# Mutating a nanobody against a polysaccharide biosynthesis domain-containing protein

The target is a polysaccharide biosynthesis domain-containing protein from Aculeata.

Target sequence, possibly a single domain: MAQIGNITADQLMAGTSVLSRPAEEFENDPSLEAMWAIKAMEHAEVYFNILCSVDPKLLKLTPHDEQIYKTFKDTFPSMKVNKVDEDELKSPEGKIKWRFFCEQFKDIVEDYSFGTLLRADCTGDYSEQNSILTTRIQFYAIELTRNREGFNDGVREKYKSNRTVKK

Starting nanobody, numbered sequentially rather than by an antibody scheme: EVQLVESGGGVVQPGRSLRLSCAASGFTLSDHIMSWVRQAPGKGLEWIGDIFDNGRTAYNPSLKSLVTISRDDSTNTLYLQMNSLRAEDTAIYYCAKEHEDLIGRYDLWGKGTLVTVSS

This is the structural model for those sequences.
Amino acid sequence: MAQIGNITADQLMAGTSVLSRPAEEFENDPSLEAMWAIKAMEHAEVYFNILCSVDPKLLKLTPHDEQIYKTFKDTFPSMKVNKVDEDELKSPEGKIKWRFFCEQFKDIVEDYSFGTLLRADCTGDYSEQNSILTTRIQFYAIELTRNREGFNDGVREKYKSNRTVKK
Amino acid sequence: EVQLVESGGGVVQPGRSLRLSCAASGFTLSDHIMSWVRQAPGKGLEWIGDIFDNGRTAYNPSLKSLVTISRDDSTNTLYLQMNSLRAEDTAIYYCAKEHEDLIGRYDLWGKGTLVTVSS
């Protein structure tokens, strides 16, 4: 059986680099926010299809997965990743800790700040009720942990028929 | 019209202090997380710190002892106090409104104010 274990963040994203423009070139354009929402939904569809197709323990999300995983476990040793509480994640205390976490990766992970959908409950799909908008680096930290520690193991069997992508 | 306008930049000698201001119009600062960010010549953007809607602050650890962020709700103005300025603090300084959901992503920027620290 062929190994499927080297799917990087680059492969998961048909990326845009609009956020990399210098601040003085920003036009404060609300159409950019709508575009980011569309791209976050497209990323979620691709990622979920991958989770439905491969053993999660084989997934590599970035070239820096080991550093992300270790730093996450050190920074959030007691965080439950099976079901993420959006209110805690976005509380002032949560945002302060996540700010410090994110800053460690801003020069390492190119897409660290991209808008990204995270499933709140790892046993579900990307329904509206089960989707949290996060940064890409938060997504990597939580999903790496879910993949490595067995929390995503049941998704492939539970959602076999949902892997069919709509046109 | 929704905008942020920074002021207070200029040329300053090393070791001195400087206070930057950011006037907001079209929205209430205390309803949002506000940030100061800077860009030194030839460098990427560097996060300085945040002030949260509840008034709590968080700072870049490398700058924590040198900067203070405050907000005056009656004038809808954000401040950055910088002390013991060094040549490496030369940069364009921006205030920015943080995205409601995305830490470190900003959905409204000021045009910036230049601070030059030179002997």

All structures and changes in binding here are predictions, not measurements.

## Trial 1: D50G and L102N

In the binder, CDR2's Asp50 forms a salt bridge with target Arg99, and CDR3's Leu102 rests against target Gly115, Leu133, Thr134 and Thr135. The way I see it, D50G with L102N is a large predicted loss for binding. The starting design remains the template, meaning the best design so far.

The variant has no reliable pose to inspect. Removing a charge pair and making a hydrophobic contact polar could each hurt, and this trial cannot separate them.

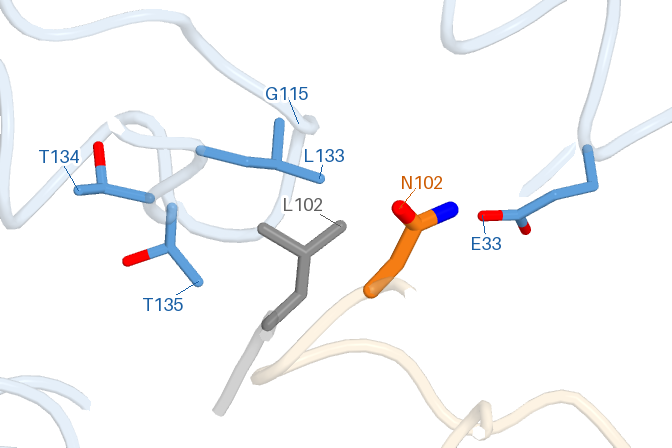
L102N with the variant laid onto the earlier pose, showing the old side chain in gray, the new in orange, and target Glu33, Gly115, Leu133, Thr134 and Thr135 in blue. Each close-up shows one of several predicted models, with close polar atoms joined by dashes; the discussion ignores those that don't recur across predictions.

## Trial 2: F52Y

F52Y adds a hydroxyl to binder Phe52, a CDR2 residue lying against target Pro92, Lys95 and Ile96. The prediction is a large improvement on the template, and the mutation is carried forward.

Tyr52 keeps the contacts with Pro92 and Ile96, though not Lys95, and binder Asn54 now meets Pro92 too. A ring with a polar tip may sit better on this partly charged helix, but no hydrogen bond to the target appears to explain the gain.

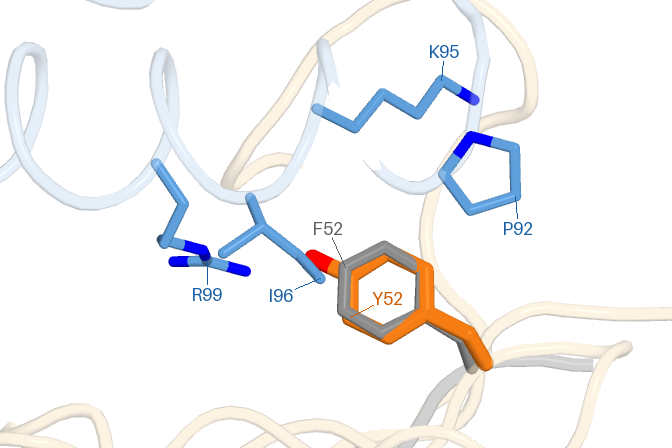
F52Y beside target Pro92, Lys95, Ile96 and Arg99.

## Trial 3: L108R

Binder Leu108, in CDR3, only grazes target Asn28. The L108R variant is predicted to engage the target about as strongly as the template, and is not kept.

Arg108 grazes the same residue. The position is probably too peripheral for a new charge to matter.

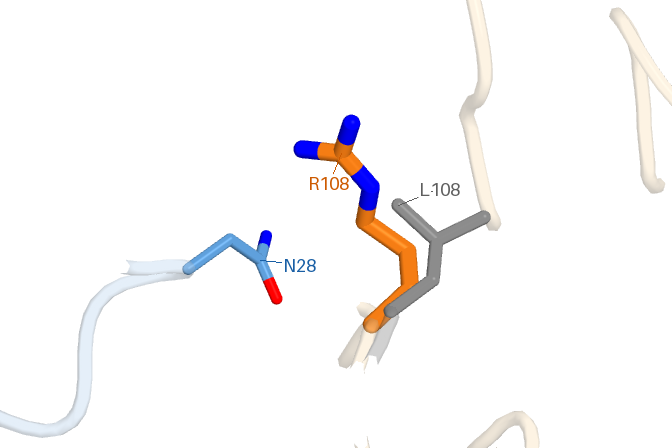
L108R near target Asn28.

## Trial 4: R56N and I103L

Binder Arg56, in CDR2, makes a salt bridge to target Glu93 and leans on Ile96. Binder Ile103, in CDR3, contacts target Lys95, Trp98 and Arg99. I read R56N with I103L as a large loss in predicted binding, so the template stays.

Asn56 has no lasting contact, while Leu103 keeps Lys95 and Trp98 but loses Arg99. The missing salt bridge is a plausible cause, though leucine's different branching may also contribute.

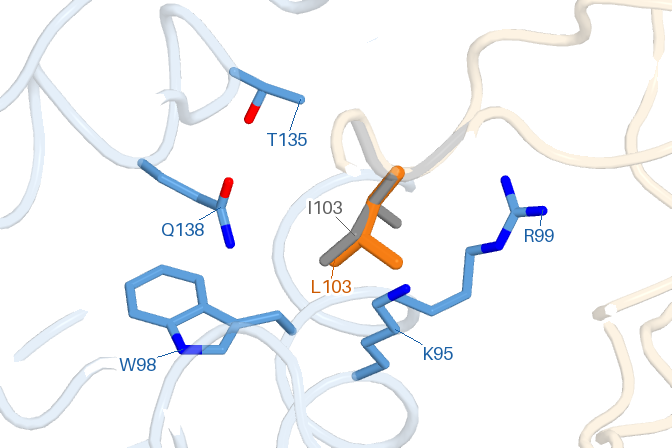
I103L among target Lys95, Trp98, Arg99, Thr135 and Gln138.

## Trial 5: N54D

N54D puts a negative charge on binder Asn54, which touches target Pro92 from CDR2. The computed result is essentially no change from the template, which is retained.

Asp54 only brushes Pro92, suggesting that this contact contributes little.

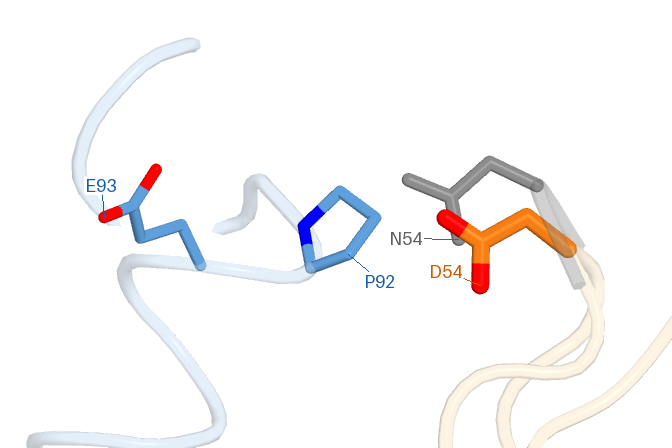
N54D near target Pro92 and Glu93.

## Trial 6: H99E

Binder His99, in CDR3, sits against target Glu33 and hydrogen-bonds to it. The H99E variant is predicted to engage the target far less strongly than the template, and is dropped.

Glu99 finds no stable contact. The mutation replaces a hydrogen-bond donor with a carboxylate, which Glu33 probably repels.

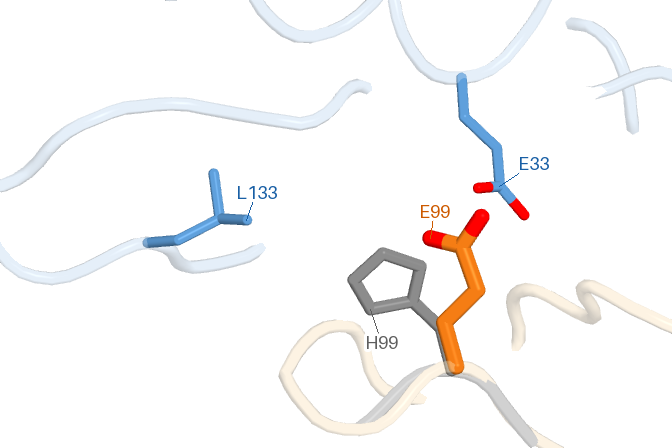
H99E with target Glu33 and Leu133.

## Trial 7: D101P

Binder Asp101, in CDR3, touches target Lys90 and Leu133 and forms a salt bridge with the lysine, but also lies near the like-charged target Glu86. As I see it, D101P is a large predicted loss, and the template stands.

Pro101 retains only Leu133, while binder Arg56 gains packing against target Glu93. Losing the salt bridge apparently outweighs any relief from repulsion, and proline may also strain the loop.

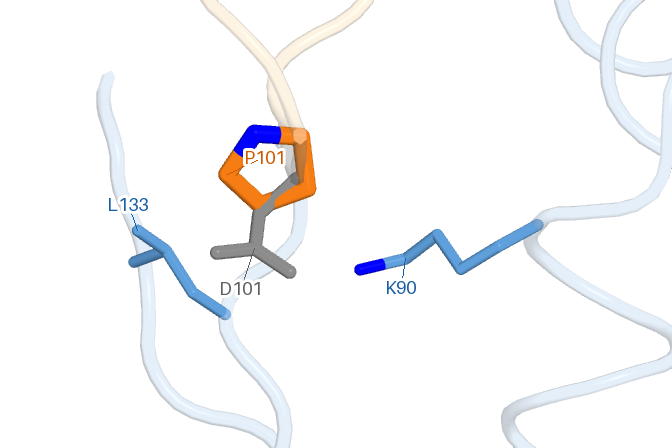
D101P with target Lys90 and Leu133.

## Trial 8: Y59W

Y59W enlarges binder Tyr59, a CDR2 residue that scarcely reaches target Phe100. Modelled binding shows no real change from the template, so tyrosine stays.

Trp59 is just as marginal a contact, so the larger ring seems to add no useful surface.

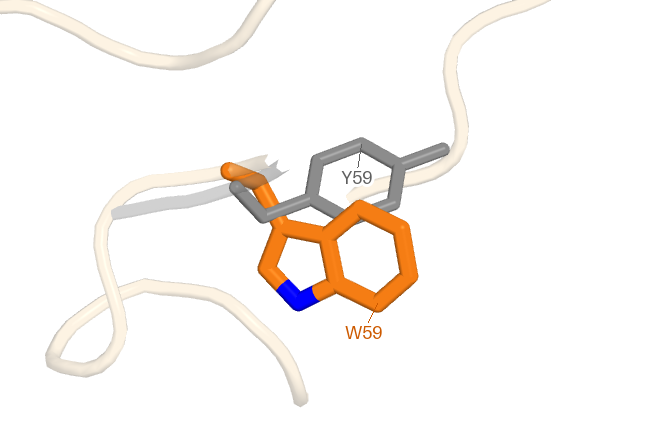
Y59W with the old binder laid onto the new pose and no target residue close enough to draw.

## Trial 9: A58Y and R105Y

Binder Ala58, in CDR2, fits against target Ile96 and Phe100. Binder Arg105, in CDR3, touches and hydrogen-bonds to target Ser113. The variant with A58Y and R105Y is expected to bind far more weakly than the template, and is discarded.

No trustworthy pose emerges. Tyrosine may be too bulky for alanine's space, or may fail to replace arginine's hydrogen bond, but neither mutation can be blamed individually.

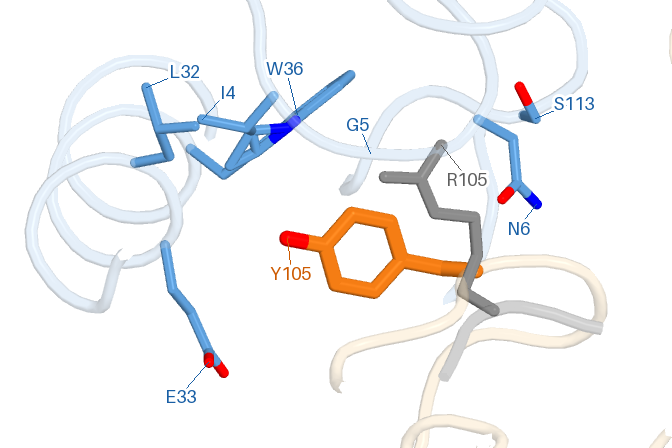
R105Y with nearby target residues including Leu32, Glu33, Trp36 and Ser113.

## Trial 10: D53T and L102V

Binder Asp53, in CDR2, skims target Pro92, while binder Leu102 covers target Gly115, Leu133, Thr134 and Thr135. To my eye, D53T with L102V is a predicted gain for binding, and both mutations join the template.

The pose shifts. Thr53 still skims Pro92, and Val102 keeps all of leucine's partners except Thr134. Binder Ile103 leaves target Lys95 but gains target Cys102 and a backbone hydrogen bond to Thr135. The shorter valine may let the loop settle closer, although a contribution from D53T cannot be excluded.

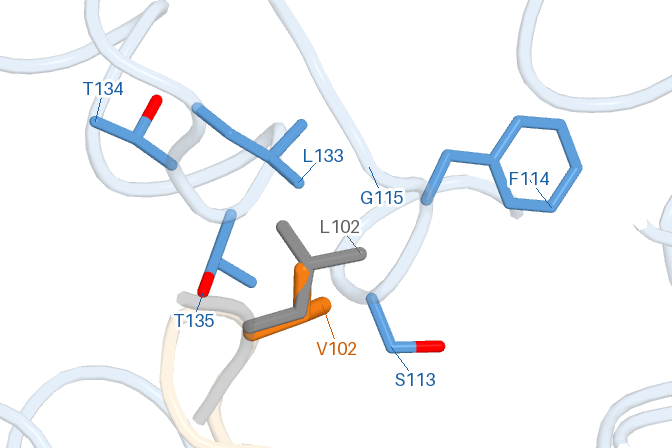
L102V against target Ser113, Phe114, Gly115, Leu133, Thr134 and Thr135.

## Trial 11: Y106F

Y106F removes the hydroxyl from binder Tyr106, a CDR3 residue that hydrogen-bonds to target Arg99. The prediction is a regression from the template, so tyrosine is kept.

Phe106 hardly reaches Arg99. Elsewhere, binder Tyr94 and Trp109 pick up target Ala23 and Phe26 respectively, while binder Ala58 loses target Ile96. The new packing apparently cannot make up for the lost hydrogen bond.

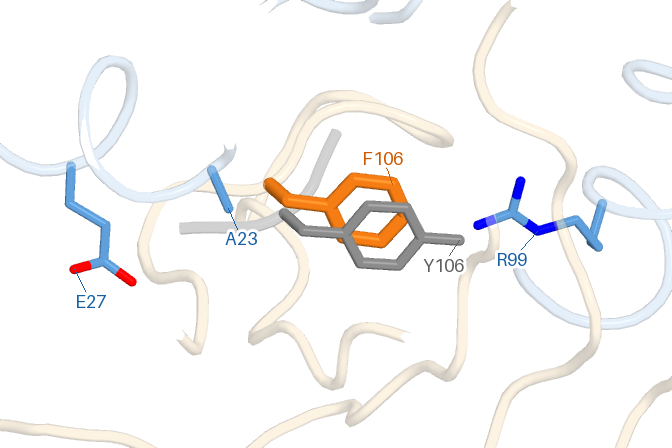
Y106F with target Ala23, Glu27 and Arg99.

## Trial 12: I33P

Binder Ile33, in CDR1, rests on target Lys95. The I33P variant is computed to engage the target about as strongly as the template, and is not adopted.

Pro33 makes only glancing contact with Lys95, which suggests that close packing here is dispensable.

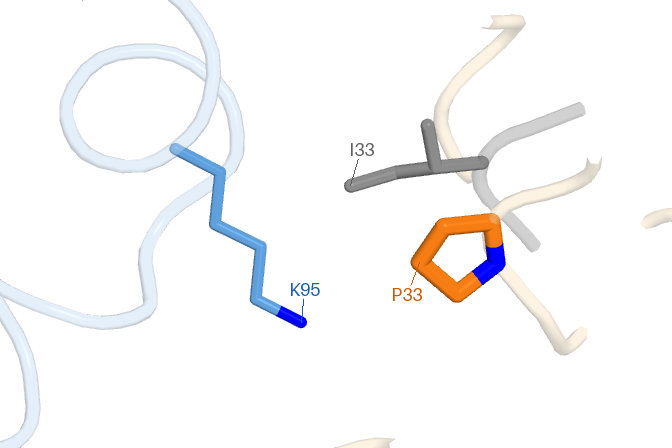
I33P beside target Lys95.

## Trial 13: N54R and V102I

Binder Asn54 touches target Pro92, and binder Val102 contacts target Gly115, Leu133 and Thr135. My reading is that N54R with V102I is a predicted loss, and neither is kept.

Arg54 holds no steady contact, and Ile102 loses Leu133 despite being larger. That would fit a site with limited room at position 102, but the arginine could equally be responsible.

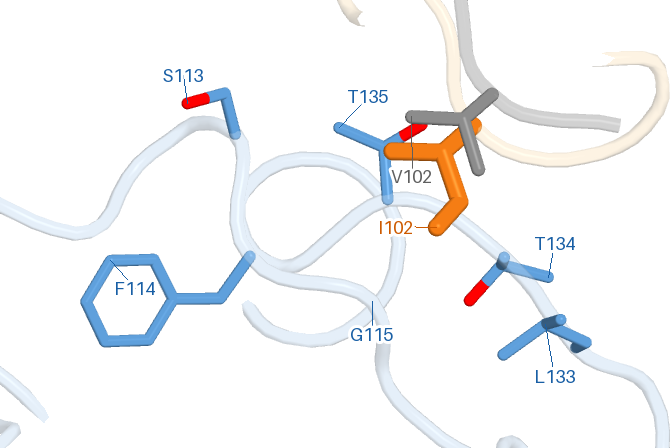
V102I against target Ser113, Phe114, Gly115, Leu133, Thr134 and Thr135.

## Trial 14: Y52F

Y52F restores the original residue at binder Tyr52, which in the current template contacts target Pro92, Lys95 and Ile96. The computed result is a large regression, so Tyr52 stays.

The pose shifts, yet Phe52 touches the same residues, so the contacts do not explain the drop. Still, the predictions favor the hydroxyl both here and in trial 2, on different templates.

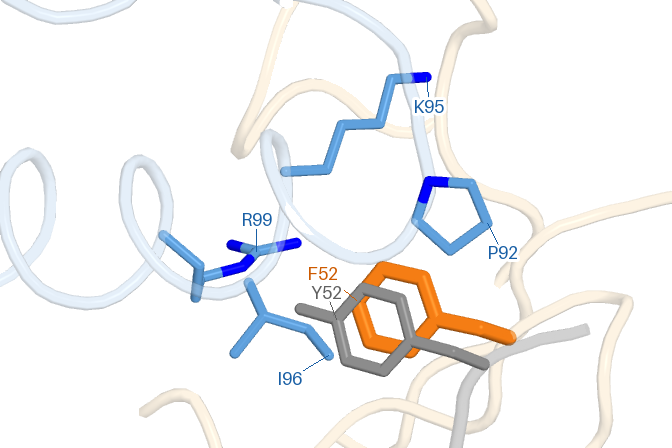
Y52F beside target Pro92, Lys95, Ile96 and Arg99.

## Trial 15: G104S

Binder Gly104, in CDR3, lies just within reach of target Arg99. The G104S variant is predicted to engage the target far less strongly than the template, and is set aside.

Ser104 hydrogen-bonds to Arg99 and touches target Tyr112, and binder Ile103 regains target Lys95 as the pose shifts. Added contacts evidently need not help. The loop may depend on glycine's small size or backbone freedom.

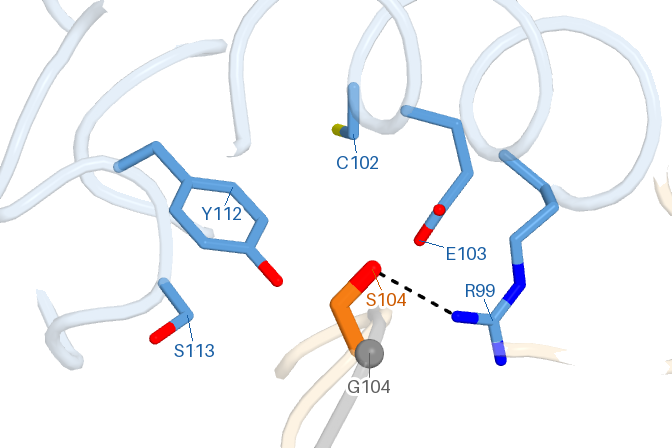
G104S among target Arg99, Cys102, Glu103, Tyr112 and Ser113.

## Trial 16: D50Q

D50Q puts a longer, neutral side chain in place of binder Asp50, a salt-bridge partner of target Arg99. The way I see it, this is a large loss for predicted binding, and the template holds.

Gln50 still hydrogen-bonds to Arg99, but the pose shifts, parting binder Trp47 from target Phe100 and binder Ala58 from target Ile96. Aspartate's charge, and perhaps its length, seems to matter, which also fits trial 1.

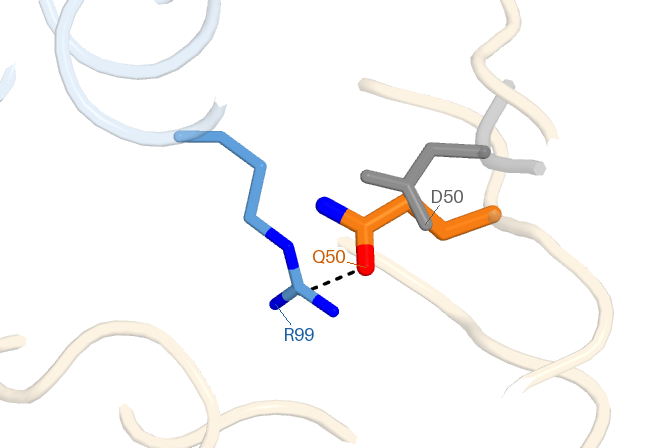
D50Q with target Arg99.

## Trial 17: I33V

I33V trims a carbon from binder Ile33, the CDR1 contact with target Lys95. The prediction is an improvement on the template, and the mutation is kept.

Val33 only brushes Lys95, and the pose shifts. Proline loosened the same contact without benefit, so that alone is not the explanation. Valine may free some room while preserving a backbone geometry that proline cannot.

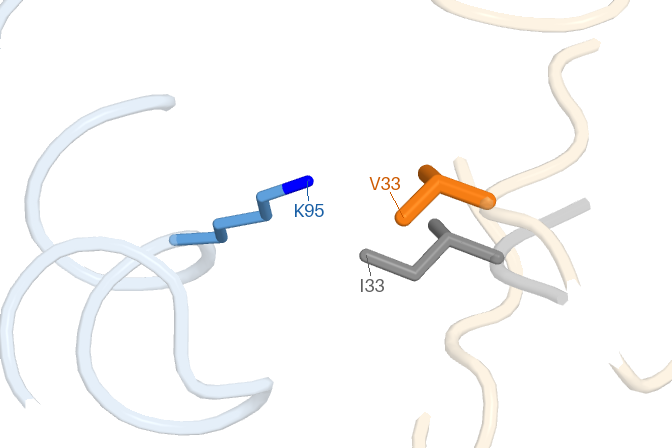
I33V beside target Lys95.

## The resulting design

The best design carries I33V, F52Y, D53T and L102V. It is predicted to bind far better than the start, and its interface is modelled with confidence.

Final sequence: EVQLVESGGGVVQPGRSLRLSCAASGFTLSDHVMSWVRQAPGKGLEWIGDIYTNGRTAYNPSLKSLVTISRDDSTNTLYLQMNSLRAEDTAIYYCAKEHEDVIGRYDLWGKGTLVTVSS

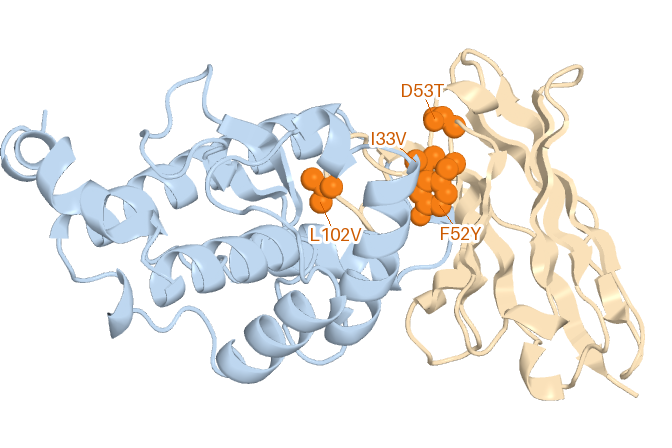
The final complex, with the target in pale blue, the binder in pale orange and the side chains that differ from the start as orange spheres.

## What this target wants from a binder

The predictions favor complementary partners for the target's charged residues. Target Arg99 is central, pairing with binder Glu98 and the Tyr106 hydroxyl. Target Lys90 pairs with binder Asp101, and target Glu93 with binder Arg56, though Arg56 is never mutated alone. Binder Asp50 and His99 also look worth keeping: their contacts are not evident in the final model, but replacing either in an earlier template sharply weakens predicted binding.

For packing, the predictions favor binder Tyr52 against target Pro92, Lys95 and Ile96, with valine at binder position 33. On the weaker evidence of paired mutations, they also favor a small Ala58, a compact hydrophobic Val102 and a branched Ile103 in the binder. Its framework aromatics Trp47, Tyr94 and Trp109 add contacts but are untested.

The predictions argue against an acid facing target Glu33, neutral replacements for binder Asp50 or Asp101, removing the hydroxyl from binder Tyr52 or Tyr106, and even a side chain as small as serine at binder Gly104. The mutations tried at the binder's peripheral positions 59 and 108 make little predicted difference.